# A helical minibinder against a rubrerythrin domain

The target was a bacterial protein containing a rubrerythrin diiron-binding domain, a fold in which a helical bundle typically holds a pair of iron atoms.

Target sequence: MSKANHRVHREILCSLRSGSDHTRGRIRRTAMIRGDEDIAEGLLNAFRLEKGAHAFYEAASERVQDRSAVEMFRKLADVEERHMHDVYDLYHAFIGDRGPVPFPEFKEKMPAEYTESGKTIEAALSDVQGRFFMDAKEVLRVALQEESSALDLYTRMAERSEDPGTAALYRQLSGEEEEHKSMIEKTLKGL

The binding site lay mostly on helices, with nonpolar side chains flanked by acidic ones. The starting design was a minibinder of 65 residues.

Starting sequence: MTYASALADFREFKASMLAYIERVRREGGGSAASRRREERLRRVDRVLSGLLERRLERLAAREAA

Folding the sequences together gives this model.
């Protein structure tokens, strides 16, 4: 058990160097988290998704001119930064790391990943990155799609988790995504 | 998510985690592997409890505003 956790940690560190090739197929093809290795991979996937959300909201805050939308996207980016810290703490508590990579280095090496909502996260970023200034409604609609996809994913992961800690984590994340969705919907209606 | 629903979720988590840790201890028969699994679960319980308590505080503050 201890050797298996150490090996999973080392494999994850290796994937941090090589980029994102380990993240897309494994977690999305697994309908439920199984064993210790599946749980650890699920937490790393959650981290990658939170990093992707943070990057999206940061980019959105730089690409819109409406001041209330800018303030909302900055607030959401700060929330996603907190989520990254939370998931990082849980991952290292789960594996029992004796000398964890410090958070800034861990974050830097982890690839950003985005939800599967019928569009890849690269497509959502292209919609934002391809424009110097973007219409706030357009960006809010993309954000709403991403939050809806994340909510669905975390809800399903909570339902399929056998571990009470993992289930509670995913319920917390889904609840926060639901709140983000509501905020985006209200902002969109006010434009 | 409301404060009330988050509090219900937190209480369910604490009860479920306690029961799960006890089951792991009972079924493991005192083996080294069982003790390591129990230690992991207790670490996760501690960290996640802290995260959930801070979330409850944020939700309480937001609903009071």
């Amino acid at each position: 058990m201890s050797k298996a956790n150490h090996r999973v940690h080392r494999e994850i560190l290796c994937s941090l160097r090589s980029g994102s090739d380990h993240t897309r197929g494994r977690i999305r093809r697994t309908a439920m988290i199984r064993g210790d290795e599946d749980i650890a991979e699920g937490l790393l996937n959650a981290f990658r998704l939170e990093k992707g959300a943070h990057a999206f909201y940061e980019a959105a805050s730089e690409r819109v001119q409406d001041r209330s939308a800018v303030e909302m996207f900055r607030k959401l980016a700060d929330v996603e930064e907190r989520h990254m810290h939370d998931v990082y703490d849980l991952y290292h508590a789960f594996i029992g790391d004796r000398g964890p990579v410090p958070f800034p280095e861990f974050k830097e090496k982890m690839p950003a990943e985005y939800t599967e909502s019928g569009k890849t996260i690269e497509a959502a970023l292209s919609d934002v990155q391809g424009r110097f200034f973007m219409d706030a409604k357009e960006v809010l609609r993309v954000a709403l799609q991403e939050e809806s996809s994340a909510l669905d994913l975390y809800t399903r992961m909570a339902e399929r988790s056998e571990d009470p800690g993992t289930a509670a984590l995913y319920r917390q994340l889904s609840g926060e995504e639901e709140e983000h969705k509501s905020m985006i919907e209200k902002t969109l209606k006010g434009l | 998510m409301t404060y009330a629903s988050a509090l219900a979720d937190f209480r369910e988590f604490k009860a479920s985690m306690l029961a799960y840790i006890e089951r792991v201890r009972r079924e493991g028969g005192g083996s080294a592997a069982s003790r390591r699994r129990e230690e992991r679960l207790r670490r996760v319980d501690r960290v996640l409890s802290g995260l959930l308590e801070r979330r409850l505080e944020r939700l309480a503050a937001r609903e009071a505003a």

The binder's second helix supplied most of the contacts. Its Val44, Val47 and Leu48 covered a target patch formed by Leu90, Ala93, Phe94, Gly165 and Leu169, while arginines on either side reached the target's Asp36, Glu176 and Glu179. From the first helix, Phe13 rested on target Ala168, and Met17 and Tyr20 on target Pro164.

All structures and binding outcomes described here were computational predictions, and none came from an assay. Each candidate was made from the best design so far, called the incumbent, and compared with it.

## The second helix and its charged flanks

The first candidate combined Leu48Phe with Arg55Glu and was predicted to be a far poorer binder than the incumbent, the starting design. Binder Leu48 had nestled against the target's Leu90, Gly165 and Leu169, and binder Arg55 had formed a salt bridge with target Glu176. The candidate could not be placed reliably on the target, so its new contacts were unknown. A rigid ring might have crowded the patch, and a glutamate might have repelled Glu176, but the two effects could not be separated.

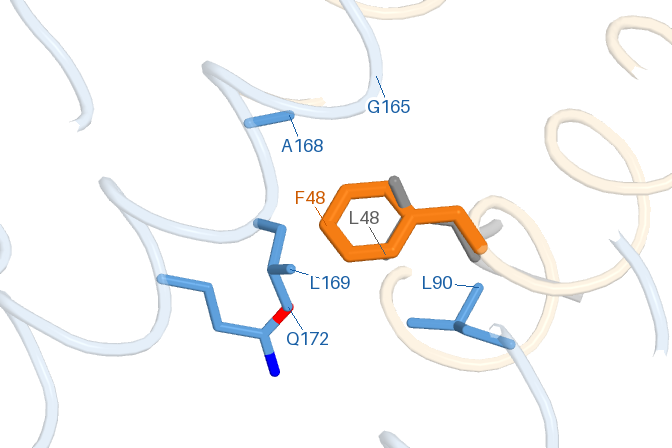
Leu48Phe near target Leu90, Gly165 and Leu169, with the old side chain in gray, the new one in orange and the target's residues in blue. Each close-up shows one of several predicted models, with close polar atoms joined by dashes; the text follows the consensus of the predictions, so the two can differ.

According to the prediction, the candidate with Arg40Ser and Arg55Leu bound much worse than the incumbent. Binder Arg40 had paired with target Asp36 and had both leaned on target Phe94 and hydrogen-bonded to its backbone. Neither serine nor leucine can form a salt bridge, so the edits removed charge pairing at both Asp36 and Glu176. That combined loss plausibly explained why no dependable binding arrangement emerged.

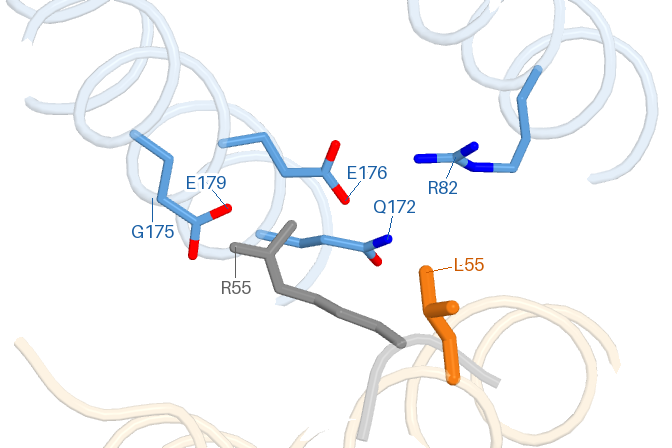
Arg55Leu, with the variant laid onto the incumbent's pose, near target Gln172, Glu176 and Glu179.

For predicted binding, the single edit Leu51Arg was very harmful. Binder Leu51 had lain against target Asp86, so an arginine might have seemed a natural partner, yet the position of the binder became uncertain. Target Leu90 and Leu169 were also nearby, suggesting a partly enclosed spot where a long, charged side chain was hard to accommodate.

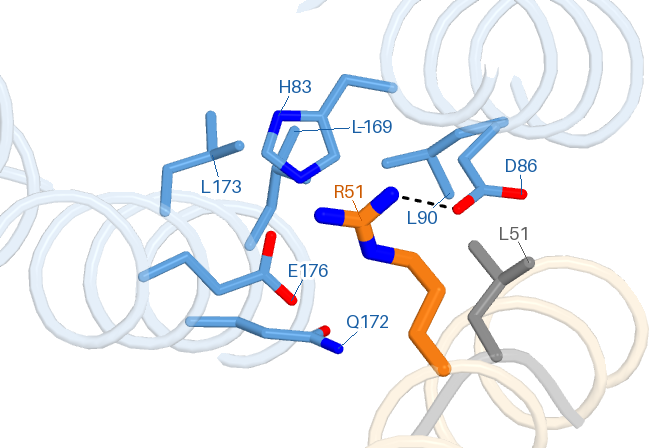
Leu51Arg among target Asp86, Leu90, Leu169 and Gln172.

## The first helix

With Asp9Asn applied, binding was presumably maintained at about the incumbent's level. Neither the aspartate nor the asparagine at binder position 9 made a lasting contact with the target, which probably explained why removing the charge mattered so little. The edit was not carried forward.

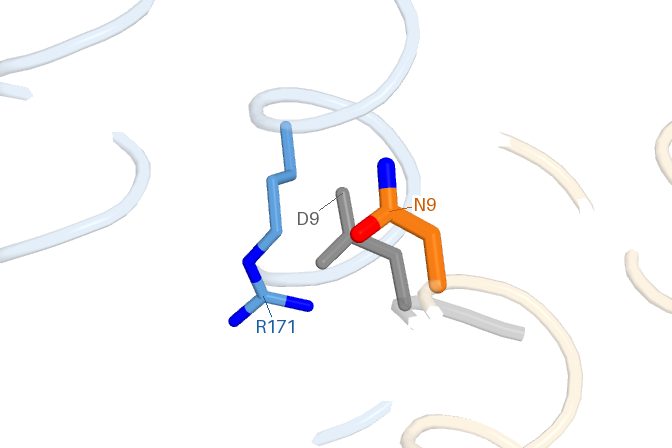
Asp9Asn shown with target Arg171.

## Along the Asp86 to Phe94 face

Carrying Arg36Tyr and Arg43Tyr, the binder was expected to bind far worse than the incumbent. Binder Arg36 had no stable partner on the target, whereas binder Arg43 had lain over target Ala93 and hydrogen-bonded to the backbone of Ala93 and Phe94. Arginine suits the exposed carbonyls at the end of a helix, and tyrosine offers neither its positive charge nor its several hydrogen-bond donors. The complex was too uncertain to confirm this explanation, and either edit could have contributed.

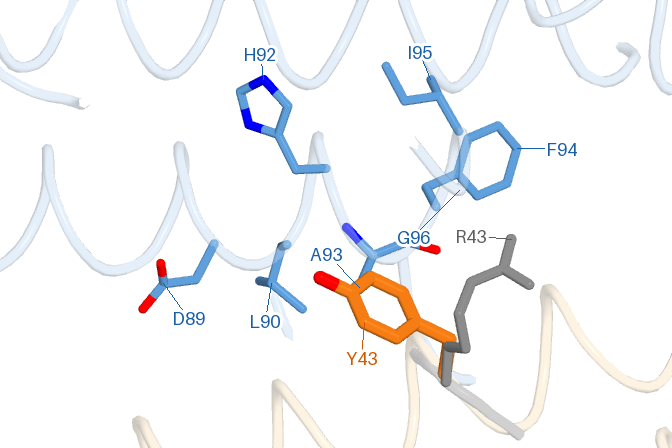
Arg43Tyr, with the variant superposed on the incumbent's pose, beside target Ala93, Phe94 and Gly96.

Our model estimated that Ala6Ser together with Val47Leu greatly diminished binding. Binder Ala6 had made no persistent target contact, while binder Val47 had fitted against the target's Asp89, Leu90 and Ala93. No trustworthy complex was obtained. The longer leucine may have held the helices apart, although an effect of the serine on the binder's own fold could not be excluded.

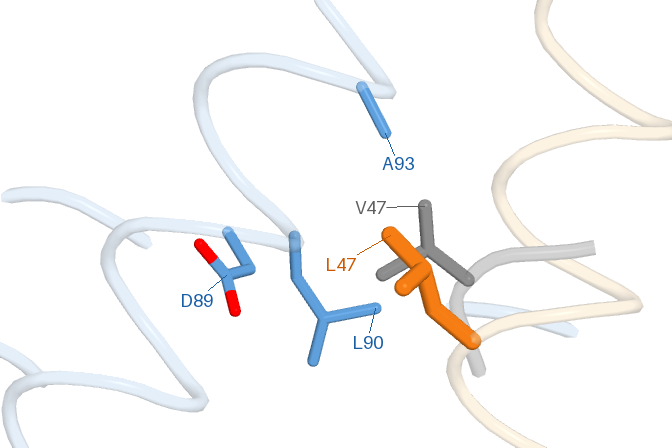
Val47Leu against target Asp89, Leu90 and Ala93.

Leu51Glu and Leu59Glu together were predicted to leave a far poorer binder, again without a well-defined placement. Binder Leu51 had contacted target Asp86, and binder Leu59 had only grazed target Glu179, so each edit put a carboxylate near another. Repulsion was a reasonable inference. Taken with Leu51Arg, the result also hinted that position 51 preferred a nonpolar side chain to either charge.

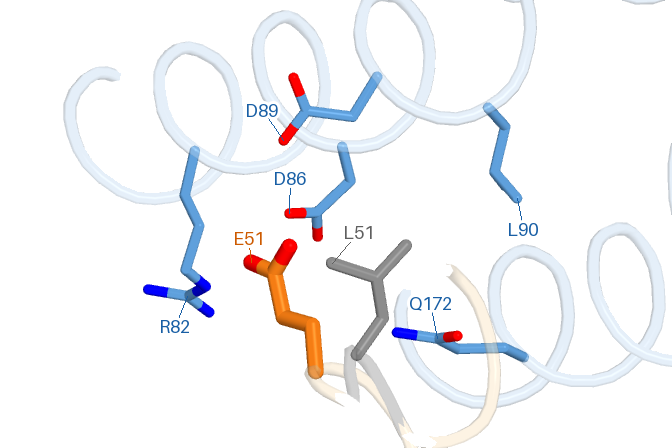
Leu51Glu, with the variant overlaid on the incumbent's pose, near target Arg82, Asp86 and Asp89.

## The Leu90 and Leu169 patch and its surroundings

According to the prediction, the Leu48Met candidate bound far better than the incumbent. Binder Met48 kept the leucine's contacts with target Leu90 and Leu169 but touched Ala168 in place of Gly165. Methionine is nonpolar, unbranched and flexible, and it probably followed the surface between the target's helices more closely. The gain came even though binder Leu52 lost contact with target Gln172. This candidate became the incumbent.

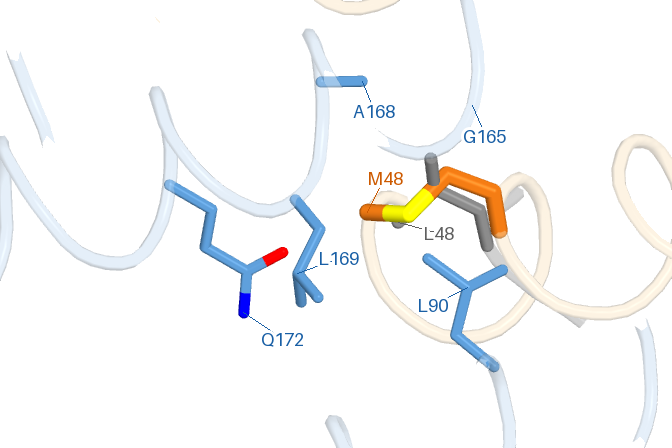
Leu48Met among target Leu90, Gly165, Ala168 and Leu169.

For computed binding, the pair Arg40Lys and Leu51Ile was beneficial. Binder Lys40 preserved the salt bridge to target Asp36 and the contact with Phe94, and it also lay against Asp36. Binder Ile51 rested on target Asp86 as the leucine had, and binder Arg54 gained a salt bridge to that same aspartate. Both edits kept the existing chemistry while changing shape, which may have let the helix settle more favorably, though neither could be credited alone. Both joined Met48 in the new incumbent.

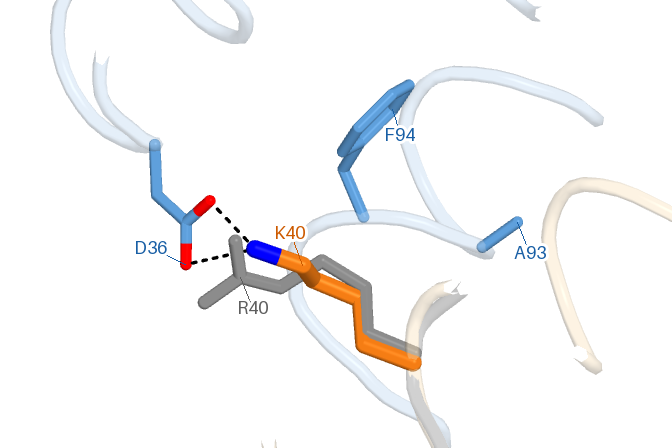
Arg40Lys beside target Asp36, Ala93 and Phe94.

With Met48Lys applied, binding was presumably much reduced. Binder Lys48 still touched target Ala168 and Leu169 and gained a hydrogen bond to Gln172, but it gave up Leu90. The salt bridges from binder Arg54 to target Asp86 and from binder Arg58 to target Glu176 also disappeared. Lysine is as flexible as methionine, so the likely problem was its charged tip, whose new hydrogen bond apparently did not repay the lost nonpolar contact.

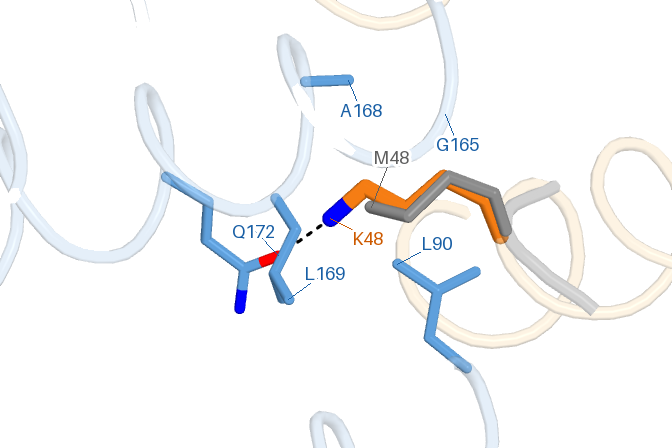
Met48Lys near target Leu90, Ala168, Leu169 and Gln172.

## Around Phe94 and Asp36

Carrying Arg37Thr and Val44Phe, the binder was expected to bind much worse than the incumbent. Binder Val44 had sat on target Ala93 and Phe94, while binder Arg37 had no regular target contact. No reliable complex remained to inspect. The ring might have been too bulky, or threonine, which favors helices less than arginine does, might have unsettled the second helix.

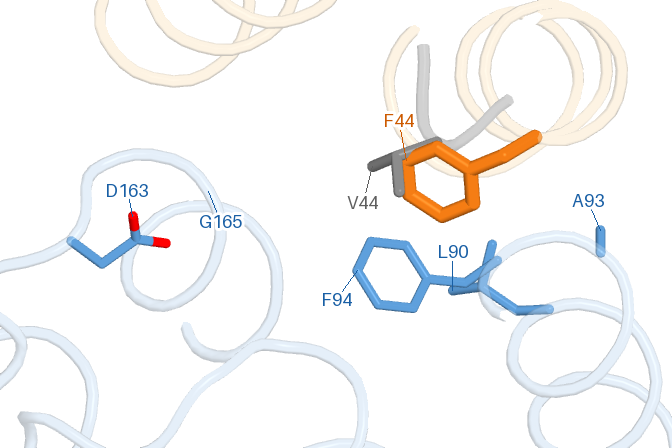
Val44Phe near target Leu90, Ala93, Phe94 and Gly165.

Our model estimated that Arg37Thr with Lys40Arg sharply diminished binding, leaving the binder's placement unresolved. Binder Lys40 had engaged target Asp36 and Phe94, but arginine had done so too in earlier incumbents. Suspicion therefore fell on Thr37, although the contacts offered no explanation and the edit was not isolated here.

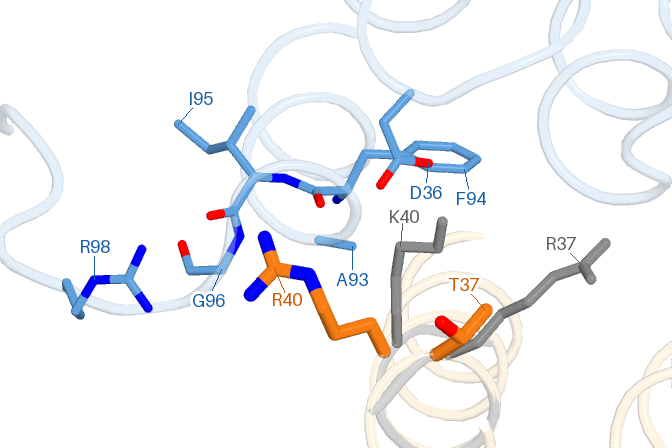
Lys40Arg and Arg37Thr, with the variant laid onto the incumbent's pose, near target Asp36, Ala93 and Phe94.

Ala32Pro combined with Val44Phe was predicted to give a poorer binder than the incumbent. Binder position 32 stayed clear of the target as either residue. Binder Phe44 kept target Phe94, left Ala93 and reached the target's Leu43, Leu90 and Gly165. Elsewhere, binder Arg37 paired with target Asp36, binder Arg43 hydrogen-bonded to the Phe94 backbone, and binder Ile51 touched Leu90. These additions suggested a shifted helix, with a broader footprint but no better fit.

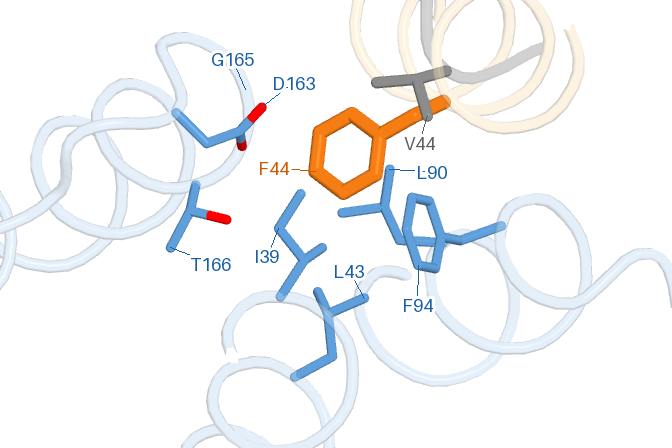
Val44Phe, from the candidate also carrying Ala32Pro, among target Leu43, Leu90, Phe94 and Gly165.

According to the prediction, Val44Phe alone bound far worse than the incumbent. The ring made the same contacts as in the preceding candidate, with the same gains elsewhere, but the backbone of binder Met1 lost its hydrogen bond to target Glu179. Phenylalanine was thus unfavorable in itself, perhaps because its bulk displaced the binder. Pro32 seemed to have softened the loss, for reasons that were unclear. Since this complex stayed well defined, Thr37 had probably caused the loss of placement when it accompanied Phe44.

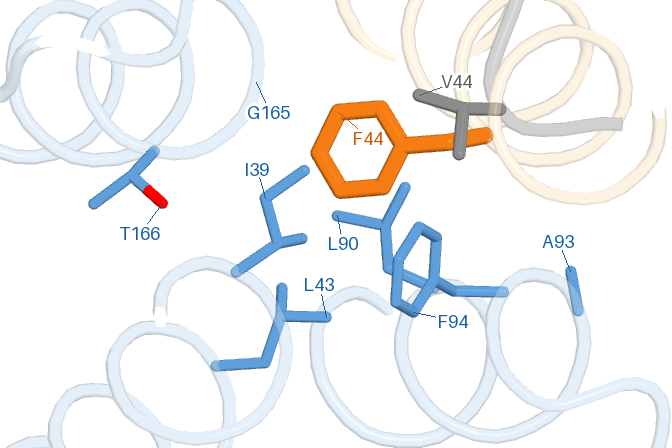
Val44Phe alone, surrounded by target Leu43, Leu90, Ala93 and Phe94.

For predicted binding, Arg37Thr with Asp45Ser was very harmful, and the binder found no convincing position. Neither binder Arg37 nor Asp45 had consistently touched the target, so the contacts did not explain the result. Every candidate containing Thr37 had fared this way, which pointed to an indirect role for Arg37, possibly in helix stability or attraction to the acidic surface.

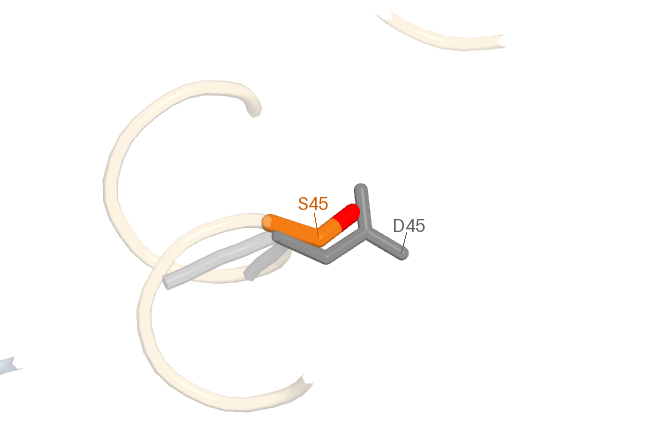
Asp45Ser, with the variant superposed on the incumbent's pose and no target residue close enough to be drawn.

## The assembled interface

The best design overall carried Arg40Lys, Leu48Met and Leu51Ile. It was predicted to bind far better than the starting design, and its modelled interface was well defined.

Final sequence: MTYASALADFREFKASMLAYIERVRREGGGSAASRRREEKLRRVDRVMSGILERRLERLAAREAA

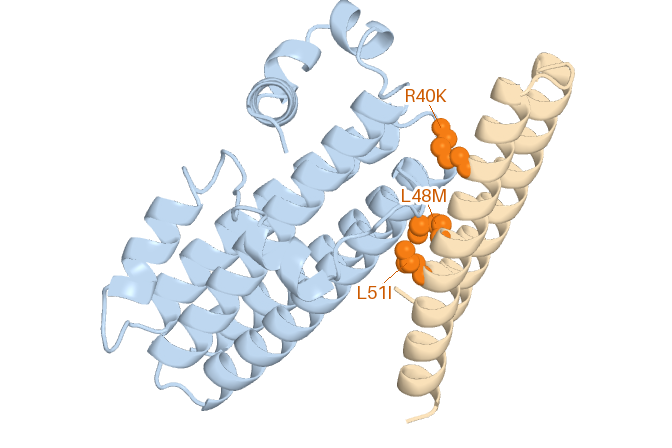
The whole final complex, with the target in pale blue, the binder in pale orange and the side chains that differ from the start as orange spheres.

The predictions favored a nonpolar stripe of modest side chains along the binder's second helix. The clearest preference was for methionine at position 48, against target Leu90, Ala168 and Leu169. Valine suited position 44 and, on less direct evidence, position 47, while isoleucine or leucine suited position 51. Binder Phe13, Ser16, Met17 and Tyr20 covered target Pro164, although they were never varied.

Around that stripe, the favored design placed positive side chains: Lys40 at target Asp36, Arg43 at the Ala93 backbone, Arg54 at Asp86, Arg55 against Gln172 and Arg58 at Glu176. The predictions argued against lysine at binder position 48, arginine at 51 and phenylalanine at 44. From combined edits, they also discouraged acidic residues facing the target's carboxylates, removal of the flanking positive charges, and threonine at binder position 37, even though that position made no steady contact in the best design.